# Designing a minibinder against a rhamnosyl transferase

A tryptophan marks one end of this site, on a short helix that leads into an exposed strand. Alongside runs another helix, bearing arginine, lysine and leucine. The target is a rhamnosyl transferase from Alphaproteobacteria, possibly a single domain of it, and the binder has 65 residues. Every structure and binding verdict here comes from prediction, and none from experiment.

Target sequence: MVDRVQVQGLCRFSFPCTGGFKKYHEDLEERRAALYSPIRLDQRLTWFEHVALPALRAQTDKDFTLHLLLGEDFPQPWRDRLMRLIADLPQIVPVFRAAGDHRSVCREVLWAGRDPQAATVAEFRLDDDDAVAVNYVQSLRRNWPRVRKLVSATGRLALDQGKGMVLEACDTGAIVPHLFLTMCWTPGLALYLRPDDTGTIMDFPHHKIWHRVPFVSLTEQVMFIRGDHATNDARTPWNATAPVANAPGDLGALLKTRFDIDLDAFAMAWQALDHG

Starting binder: MSESLKKQYEEKRALAEEVAREFFKTSPEIDEVEIFLYLNDEENPARLIPVGFIFSKEDYDSLFN

Modelled complex:
């Protein structure tokens, strides 16, 4: 008898909320206005279309759900544009909610999606400008038999696949990939838990999950993309150079094979936008 | 280290080693597995004592082949 592994994720797409890990919000209306600015929405939809969606469409294992969390007031014409972008992907399920407490909204969405008959739920989060590799869902399902004894002993287990790339949107308009190695700061970090667990993947900031949840780290394959498009050539400590000797062109082929990303098409679309 | 913590450590190490063996047996392309677990401090139950285990394919080959 083969264990049922349910794979589900959450992507917040410009969702206005209060009370995240750090509170900024007495200014919910200001946050909402910033999130829904036309320039920003054009930028986020362009990243989503060219970076996040290709690998989701090309998953080798299609048995997954990605909940796409949207405000009930998500504005037109971006709402129609987003629905057209995902129309061929029944695995991406739009969920419209009123603005509210971050933790409560995310928990409601993920809990409602859980199959109570599953042996485990593998939950992941994905920012709208990040990506996971084409074999990502398969990797979660195939790794379950390897780690299930750990999960039984611990109740929860994170699977961290911390080899990936950063896509840097430079001031010149170029999109430059960088190889990147990290631990628990990973798009597509996943959490195996019981269907009746009161927590979710969204209860943890990525960089702090290792303080609270046991984990297994695998770094053999390139498994994620992290977008970086607000940085003016500055590099953060978490974005420190992996020891990559190769020119960026070598990484362009990897973007296609691992993520089904057409880097030239993305760069053209990005350069055509009004960046303010 | 208390006798309870030593026992927990040995139990967690044995479990981690079993899991690493399964990775190397079923995924020949994986060269290294890192596993991070916790011990419970009985004198301060609110504190989790982290323990890390790193296994390489070389370790697996030398010990079990």
């Amino acid at each position: 008898m083969v264990d049922r592994v349910q794979v589900q994720g959450l992507c917040r797409f410009s969702f206005p909320c209060t009370g995240g890990f750090k509170k900024y919000h007495e200014d919910l209306e200001e946050r909402r206005a910033a999130l829904y600015s036309p320039i920003r929405l054009d930028q986020r939809l362009t990243w989503f279309e060219h970076v996040a969606l290709p690998a989701l469409r090309a998953q080798t294992d299609k048995d997954f759900t990605l909940h796409l969390l949207l405000g009930e007031d998500f504005p037109q014409p971006w709402r129609d544009r987003l629905m057209r972008l995902i129309a061929d992907l029944p695995q991406i399920v739009p969920v419209f909610r009123a603005a509210g407490d971050h933790r409560s909204v995310c928990r409601e969405v993920l809990w409602a999606g859980r199959d109570p008959q599953a042996a485990t739920v593998a939950e992941f989060r994905l920012d709208d400008d990040d990506a996971v590799a084409v074999n990502y869902v398969q990797s979660l399902r195939r790794n379950w038999p390897r780690v299930r004894k750990l999960v039984s002993a611990t109740g929860r287990l994170a699977l961290d696949q911390g080899k990936g790339m950063v896509l840097e949107a430079c001031d010149t308009g170029a999109i430059v990939p960088h190889l990147f190695l990290t631990m628990c700061w990973t798009p597509g970090l996943a959490l195996y838990l019981r269907p009746d667990d009161t927590g979710t993947i969204m209860d943890f900031p990525h960089h702090k999950i290792w303080h609270r949840v046991p984990f297994v780290s695998l770094t053999e394959q390139v498994m994620f993309i992290r977008g970086d498009h607000a940085t003016n050539d500055a590099r953060t400590p978490w974005n420190a150079t992996a020891p990559v000797a190769n020119a960026p062109g070598d990484l362009g082929a990897l973007l296609k094979t691992r993520f089904d990303i057409d880097l030239d098409a993305f760069a053209m679309a990005w350069q055509a936008l009004d960046h303010g | 280290m208390s006798e309870s913590l030593k026992k927990q450590y040995e139990e967690k190490r044995a479990l981690a080693e079993e899991v690493a063996r399964e990775f190397f047996k079923t995924s020949p392309e994986i060269d290294e597995v890192e596993i991070f677990l916790y011990l419970n401090d009985e004198e301060n139950p609110a504190r989790l004592i982290p323990v890390g285990f790193i296994f390489s394919k070389e370790d697996y080959d030398s010990l079990f082949n």

The binder lays its first helix against the target's Arg146 to Leu150, and pairs its first strand with the target's strand at Phe215 and Ser217. Each variant is built on, and compared with, the best design so far, called the template.

## 1. Leucine 15 to isoleucine, phenylalanine 23 to lysine

Both positions lie in the binder's first helix. Leu15 rests against the target's Lys149 and Leu150, while Phe23 sits among Arg146, Val147, Val216 and Leu218.

The variant ranks far worse, and the template stays. No reliable bound arrangement emerges. Lysine probably suits this spot badly, bringing a positive charge onto a greasy patch beside an arginine, though the isoleucine could share the blame.

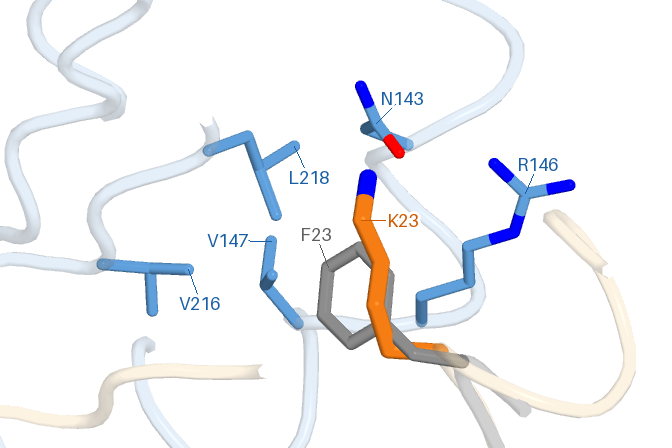
Phenylalanine 23 to lysine, overlaid on the template's pose near the target's Arg146, Val147, Val216 and Leu218, with the old side chain gray, the new one orange and target residues blue. In every panel, a dashed line is a polar contact in that particular model; only those that persist from model to model count as bonds in the text.

## 2. Leucine 63 to arginine

Leu63, in the binder's second helix, has no lasting contact with the target.

Predicted binding is essentially unchanged, so the replacement is not kept. Arginine finds no partner either, although the binder's Ile30 now touches the target's Glu220. The position seems too remote for its charge to matter.

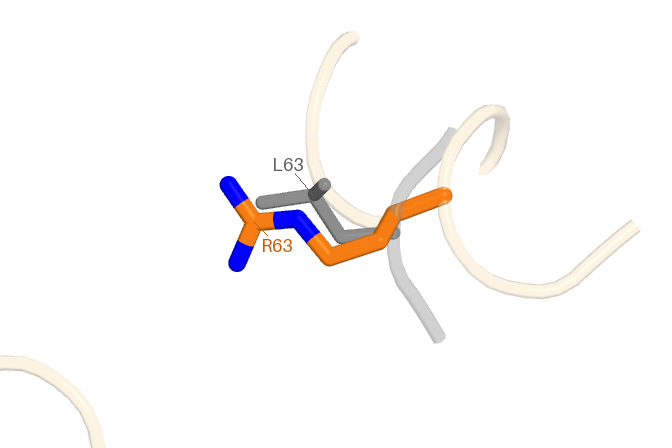
Leucine 63 to arginine, with no target residue near enough to draw.

## 3. Valine 19 to aspartate, isoleucine 30 to tyrosine

The binder's Val19 leans from the first helix onto the target's Leu150. Ile30, in the following loop, lies against the target's Leu218.

This pair is predicted to impair binding severely and is dropped. The complex cannot be modelled with confidence. Burying aspartate against leucine would cost it its surrounding water, and tyrosine may crowd the loop, but the effects cannot be separated.

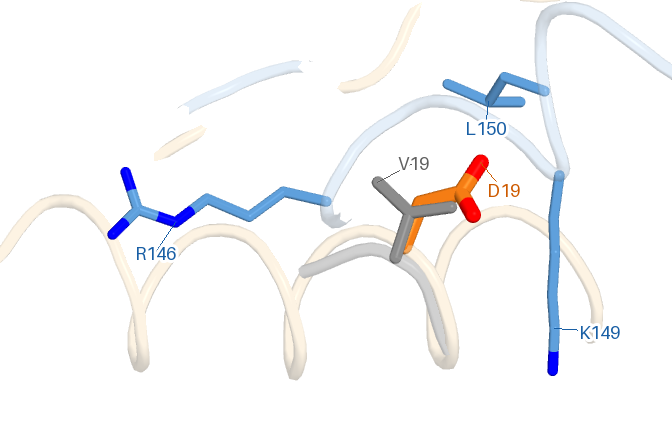
Valine 19 to aspartate, overlaid on the template's pose beside the target's Arg146, Lys149 and Leu150.

## 4. Phenylalanine 23 to aspartate, tyrosine 38 to threonine

The binder's Phe23 covers the patch around the target's Val147 and Leu218. Tyr38, on the binder's first strand, hydrogen bonds to the backbone of the target's Trp210 and His211 and touches Val213 and Pro214.

The result is a much poorer predicted binder, with no trustworthy pose, and the template stands. Both charges have now appeared at position 23 with the same outcome. That suggests a need for nonpolar bulk, although each came with a second replacement.

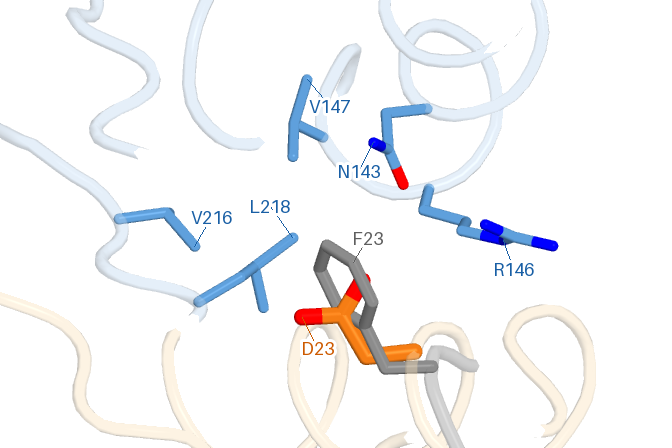
Phenylalanine 23 to aspartate, overlaid on the template's pose near the target's Arg146, Val147, Val216 and Leu218.

## 5. Isoleucine 35 to tyrosine

Ile35 points from the binder's first strand toward the target's Leu150 and Val216.

Predicted affinity is far lower, and isoleucine stays. This replacement alone is enough to leave the docking uncertain. A compact, branched side chain suits both a strand and a tight nonpolar space, whereas tyrosine's ring and hydroxyl probably do not fit.

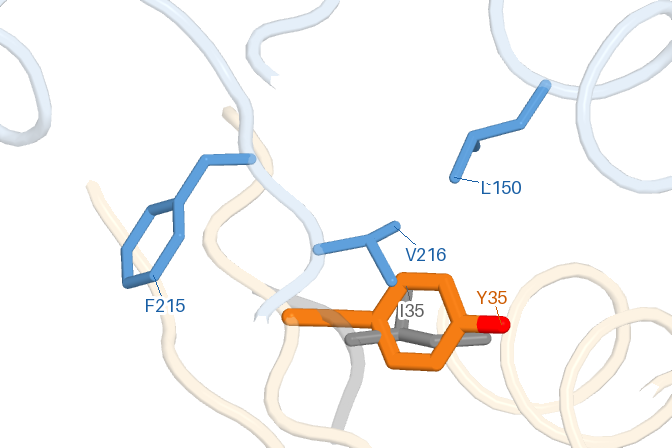
Isoleucine 35 to tyrosine, with the target's Leu150, Phe215 and Val216.

## 6. Glutamate 34 to leucine, phenylalanine 36 to tyrosine

These binder residues pair backbone to backbone with the target's strand, Glu34 with Ser217 and Phe36 with Phe215. The ring of Phe36 also contacts Met183 and Phe215.

Together the replacements are predicted to improve binding, and this variant becomes the template. The backbone pairing survives. Leu34 adds packing against the target's Phe215 and Ser217, while Tyr36 keeps Phe215 and trades Met183 for Trp210. Better coverage of these aromatic residues may explain the gain, but neither replacement can claim it alone.

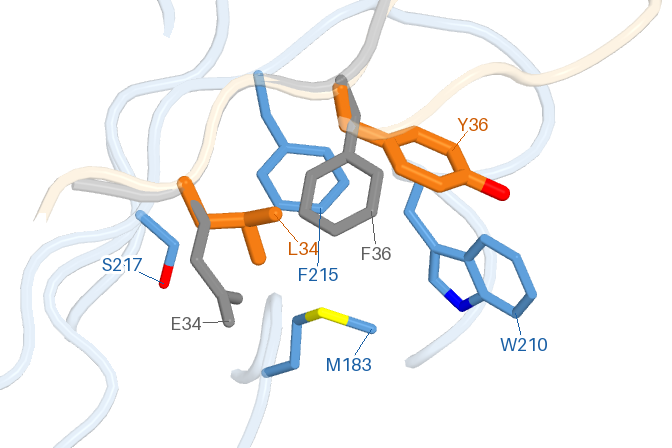
Glutamate 34 to leucine and phenylalanine 36 to tyrosine, with the target's Met183, Trp210, Phe215 and Ser217.

## 7. Glutamate 18 to arginine, valine 19 to isoleucine

In the binder's first helix, Glu18 forms a salt bridge with the target's Lys149. Val19 only grazes Arg146, Val147 and Leu150 in this template.

The variant is predicted to bind much more weakly and is set aside. It gives no dependable picture of the interface. Arginine would turn attraction to Lys149 into repulsion, a plausible cause, though isoleucine's extra bulk might also disturb the helix's seating.

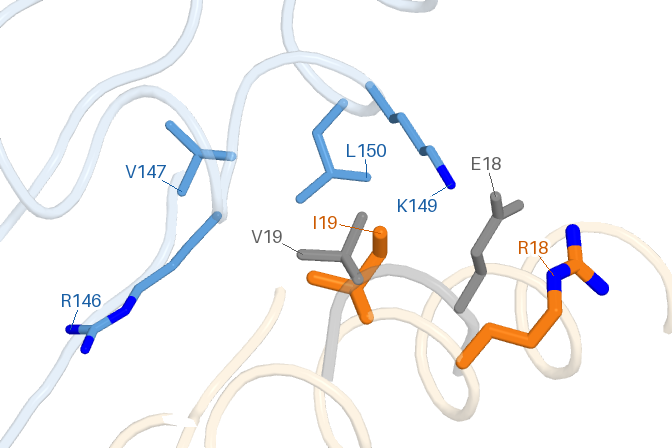
Glutamate 18 to arginine and valine 19 to isoleucine, with the target's Arg146, Val147, Lys149 and Leu150.

## 8. Tyrosine 38 to glutamine

The binder's Tyr38 lies over the target's Val213 and Pro214, hydrogen bonding to the backbone of Trp210 and His211.

Predicted affinity is far higher, making this the new template. Gln38 hydrogen bonds to the backbone of the target's Trp210 and Val213 and nestles along His211 through Pro214. A flexible amide, which can both donate and accept hydrogen bonds, probably matches this backbone better than a rigid ring does.

The surroundings shift too. The binder's Ile35, Leu37 and Leu48 gain contacts with the target's Leu150, Pro214 and Arg212, respectively. Meanwhile, the binder's Glu22 leaves Arg146, Phe23 leaves Val216 and Leu34 leaves Phe215.

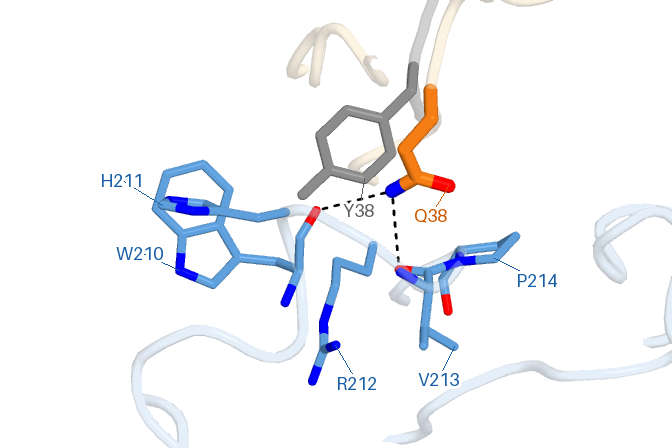
Tyrosine 38 to glutamine, with the target's Trp210, His211, Arg212, Val213 and Pro214.

## 9. Serine 27 to aspartate, leucine 34 to aspartate

Ser27, in the loop after the binder's first helix, hydrogen bonds to the target's Arg146. The binder's Leu34 meets the target's Ser217 through both backbone and side chain.

The variant ranks about level with the template, which is retained. Asp27 hardly reaches Arg146, while Asp34 loses the packing but keeps the backbone bond. Elsewhere, the binder's Tyr36 picks up Met183 and Ile35 loses Val216. Position 34 seems to contribute mainly through its backbone.

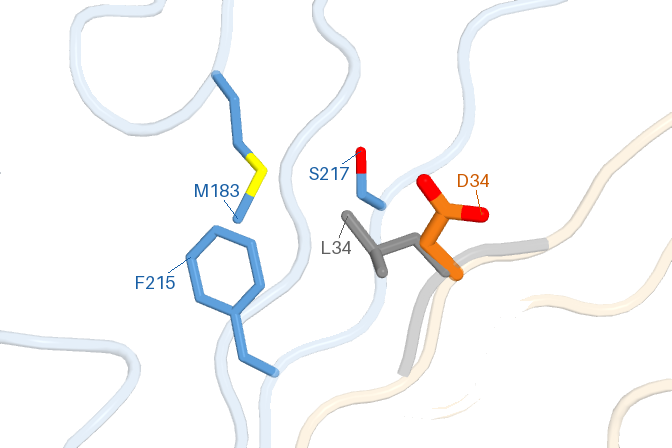
Leucine 34 to aspartate, with the target's Met183, Phe215 and Ser217.

## 10. Glutamine 38 to aspartate, leucine 48 to aspartate

The binder's Gln38 engages the target from Trp210 to Pro214. Leu48, on the binder's second strand, rests on the target's Arg212.

These replacements are predicted to impair binding greatly, and neither is kept. Asp38 merely brushes Pro214, and Asp48 forms no lasting contact despite the nearby arginine. Among other shifts, the binder's Leu37 comes off Pro214 and Pro50 off Trp210. Aspartate is shorter than glutamine and cannot donate side-chain hydrogen bonds, which likely matters, though losing Leu48 may also count.

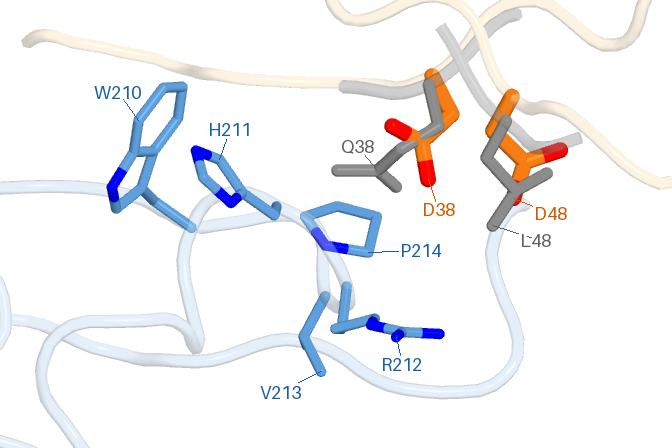
Glutamine 38 to aspartate and leucine 48 to aspartate, with the target's Trp210 through Pro214.

## 11. Serine 27 to aspartate

The binder's Ser27, hydrogen bonded to the target's Arg146, is now replaced by itself.

Predicted affinity barely moves, so serine remains. Asp27 does form a salt bridge with Arg146 this time. The binder's Phe23 regains Val216, and Glu29 slips off Glu220. Perhaps a salt bridge open to water is worth little more than the hydrogen bond it replaces.

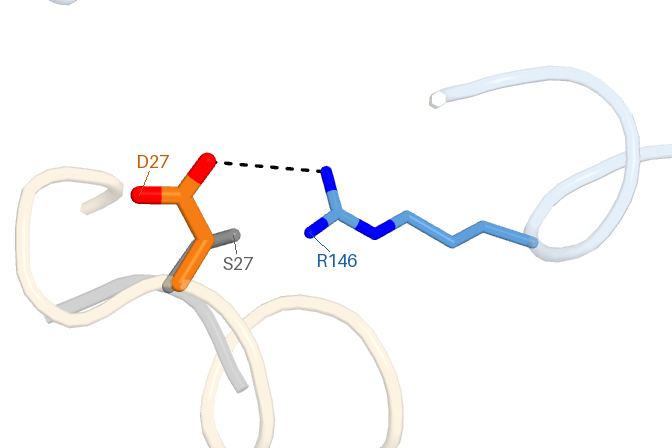
Serine 27 to aspartate, with the target's Arg146.

## 12. Aspartate 31 to glutamine, leucine 34 to aspartate

Asp31, in the binder's loop, sits near the like-charged Glu220 of the target. The binder's Leu34 pairs with and touches the target's Ser217.

This is neither a better nor a poorer predicted binder, and the template holds. Gln31 makes no persistent contact. Asp34 again preserves the backbone bond, and the binder's Tyr36 again reaches Met183, supporting the idea that the side chain at 34 is flexible in its requirements.

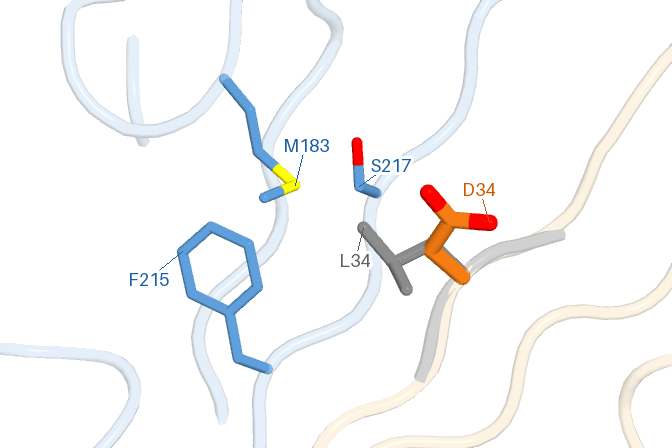
Leucine 34 to aspartate, with the target's Met183, Phe215 and Ser217.

## 13. Leucine 37 to tryptophan, glutamine 38 to phenylalanine

On the binder's first strand, Leu37 contacts the target's Leu150 and Pro214, while Gln38 bonds to the backbone of Trp210 and Val213.

The variant ranks worse and is not carried forward. Trp37 extends its reach to the target's Ala153 and Thr154. Phe38 lies against Arg212, Val213 and Pro214 but has no polar group for the hydrogen bonds. The binder's Val19 and Val33 also lose Leu150 and Leu218, respectively. The lost bonds may outweigh the added surface, or tryptophan may push the binder out of place.

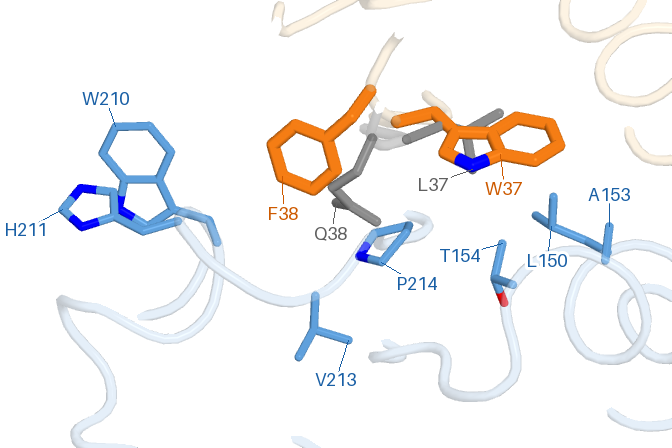
Leucine 37 to tryptophan and glutamine 38 to phenylalanine, with target residues including Leu150, Ala153, Thr154, Trp210, Val213 and Pro214.

## 14. Aspartate 31 to glutamine

Here the only replacement is at the binder's Asp31, whose negative charge lies close to the target's Glu220.

The ranking hardly changes, and the template is kept. Gln31 removes the like-charge pairing without finding a steady partner. Any repulsion was probably mild, perhaps screened by water.

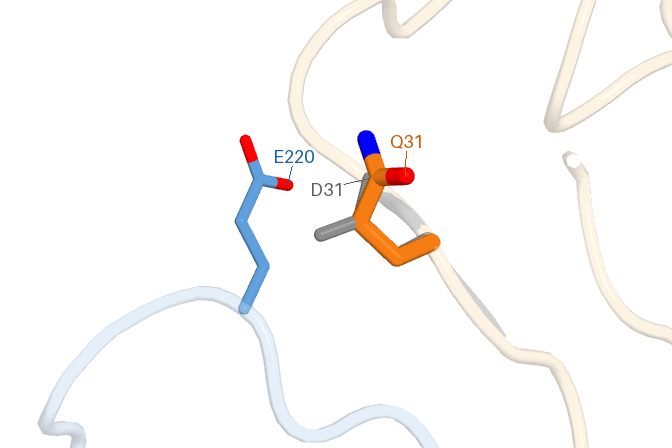
Aspartate 31 to glutamine, with the target's Glu220.

## 15. Glutamate 32 to arginine

Glu32, at the start of the binder's first strand, makes only glancing contact with the target's Ser217.

The variant is predicted to bind about as tightly as the template and is not adopted. Arg32 forms backbone and side-chain hydrogen bonds with the target's Thr219. The contacts do not explain why this brings no gain.

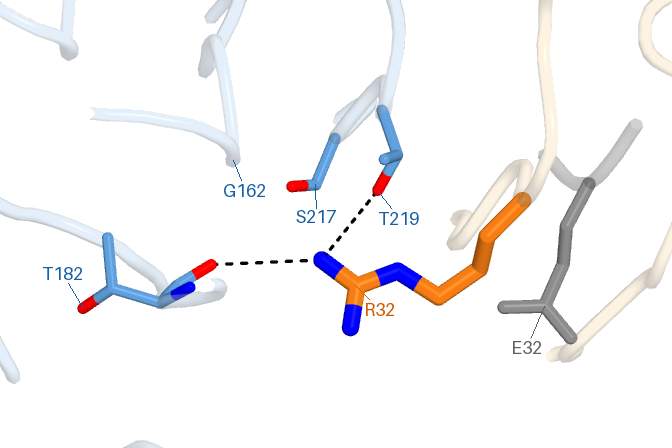
Glutamate 32 to arginine, with the target's Gly162, Thr182, Ser217 and Thr219.

## The final design and what the target favors

The best design is variant 8, which carries glutamate 34 to leucine, phenylalanine 36 to tyrosine and tyrosine 38 to glutamine. It ranks far better than the start, and its interface is modelled with confidence.

Final binder: MSESLKKQYEEKRALAEEVAREFFKTSPEIDEVLIYLQLNDEENPARLIPVGFIFSKEDYDSLFN

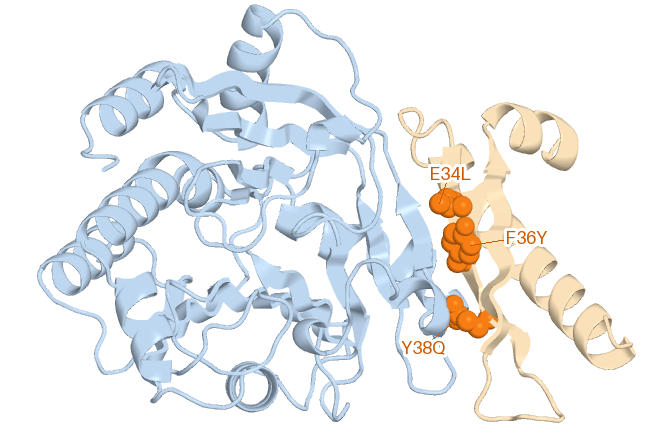
The final complex, with the target pale blue, the binder pale orange and side chains that differ from the start as orange spheres.

The predictions favor a binder strand that pairs with the target's Phe215 and Ser217. The clearest side-chain preferences on it are glutamine at 38, bonding to the backbone of the target's Trp210 and Val213, and compact isoleucine at 35, against Leu150 and Val216. Tyrosine at 36 sits well against Trp210 and Phe215, while 34 accepts leucine or aspartate.

On the binder's helix, the evidence comes from paired replacements. It favors keeping Leu15, Val19 and Phe23 nonpolar against the patch formed by the target's Val147, Leu150 and Leu218, with Glu18 facing Lys149.

The predictions argue against tyrosine at binder position 35 and, less certainly, against charge at 19 or 23, arginine at 18, aspartate at 38 and 48 together, and large rings at 37 and 38 together. The replacements tried at 27, 31, 32 and 63 make little predicted difference, even when they add a salt bridge or hydrogen bond.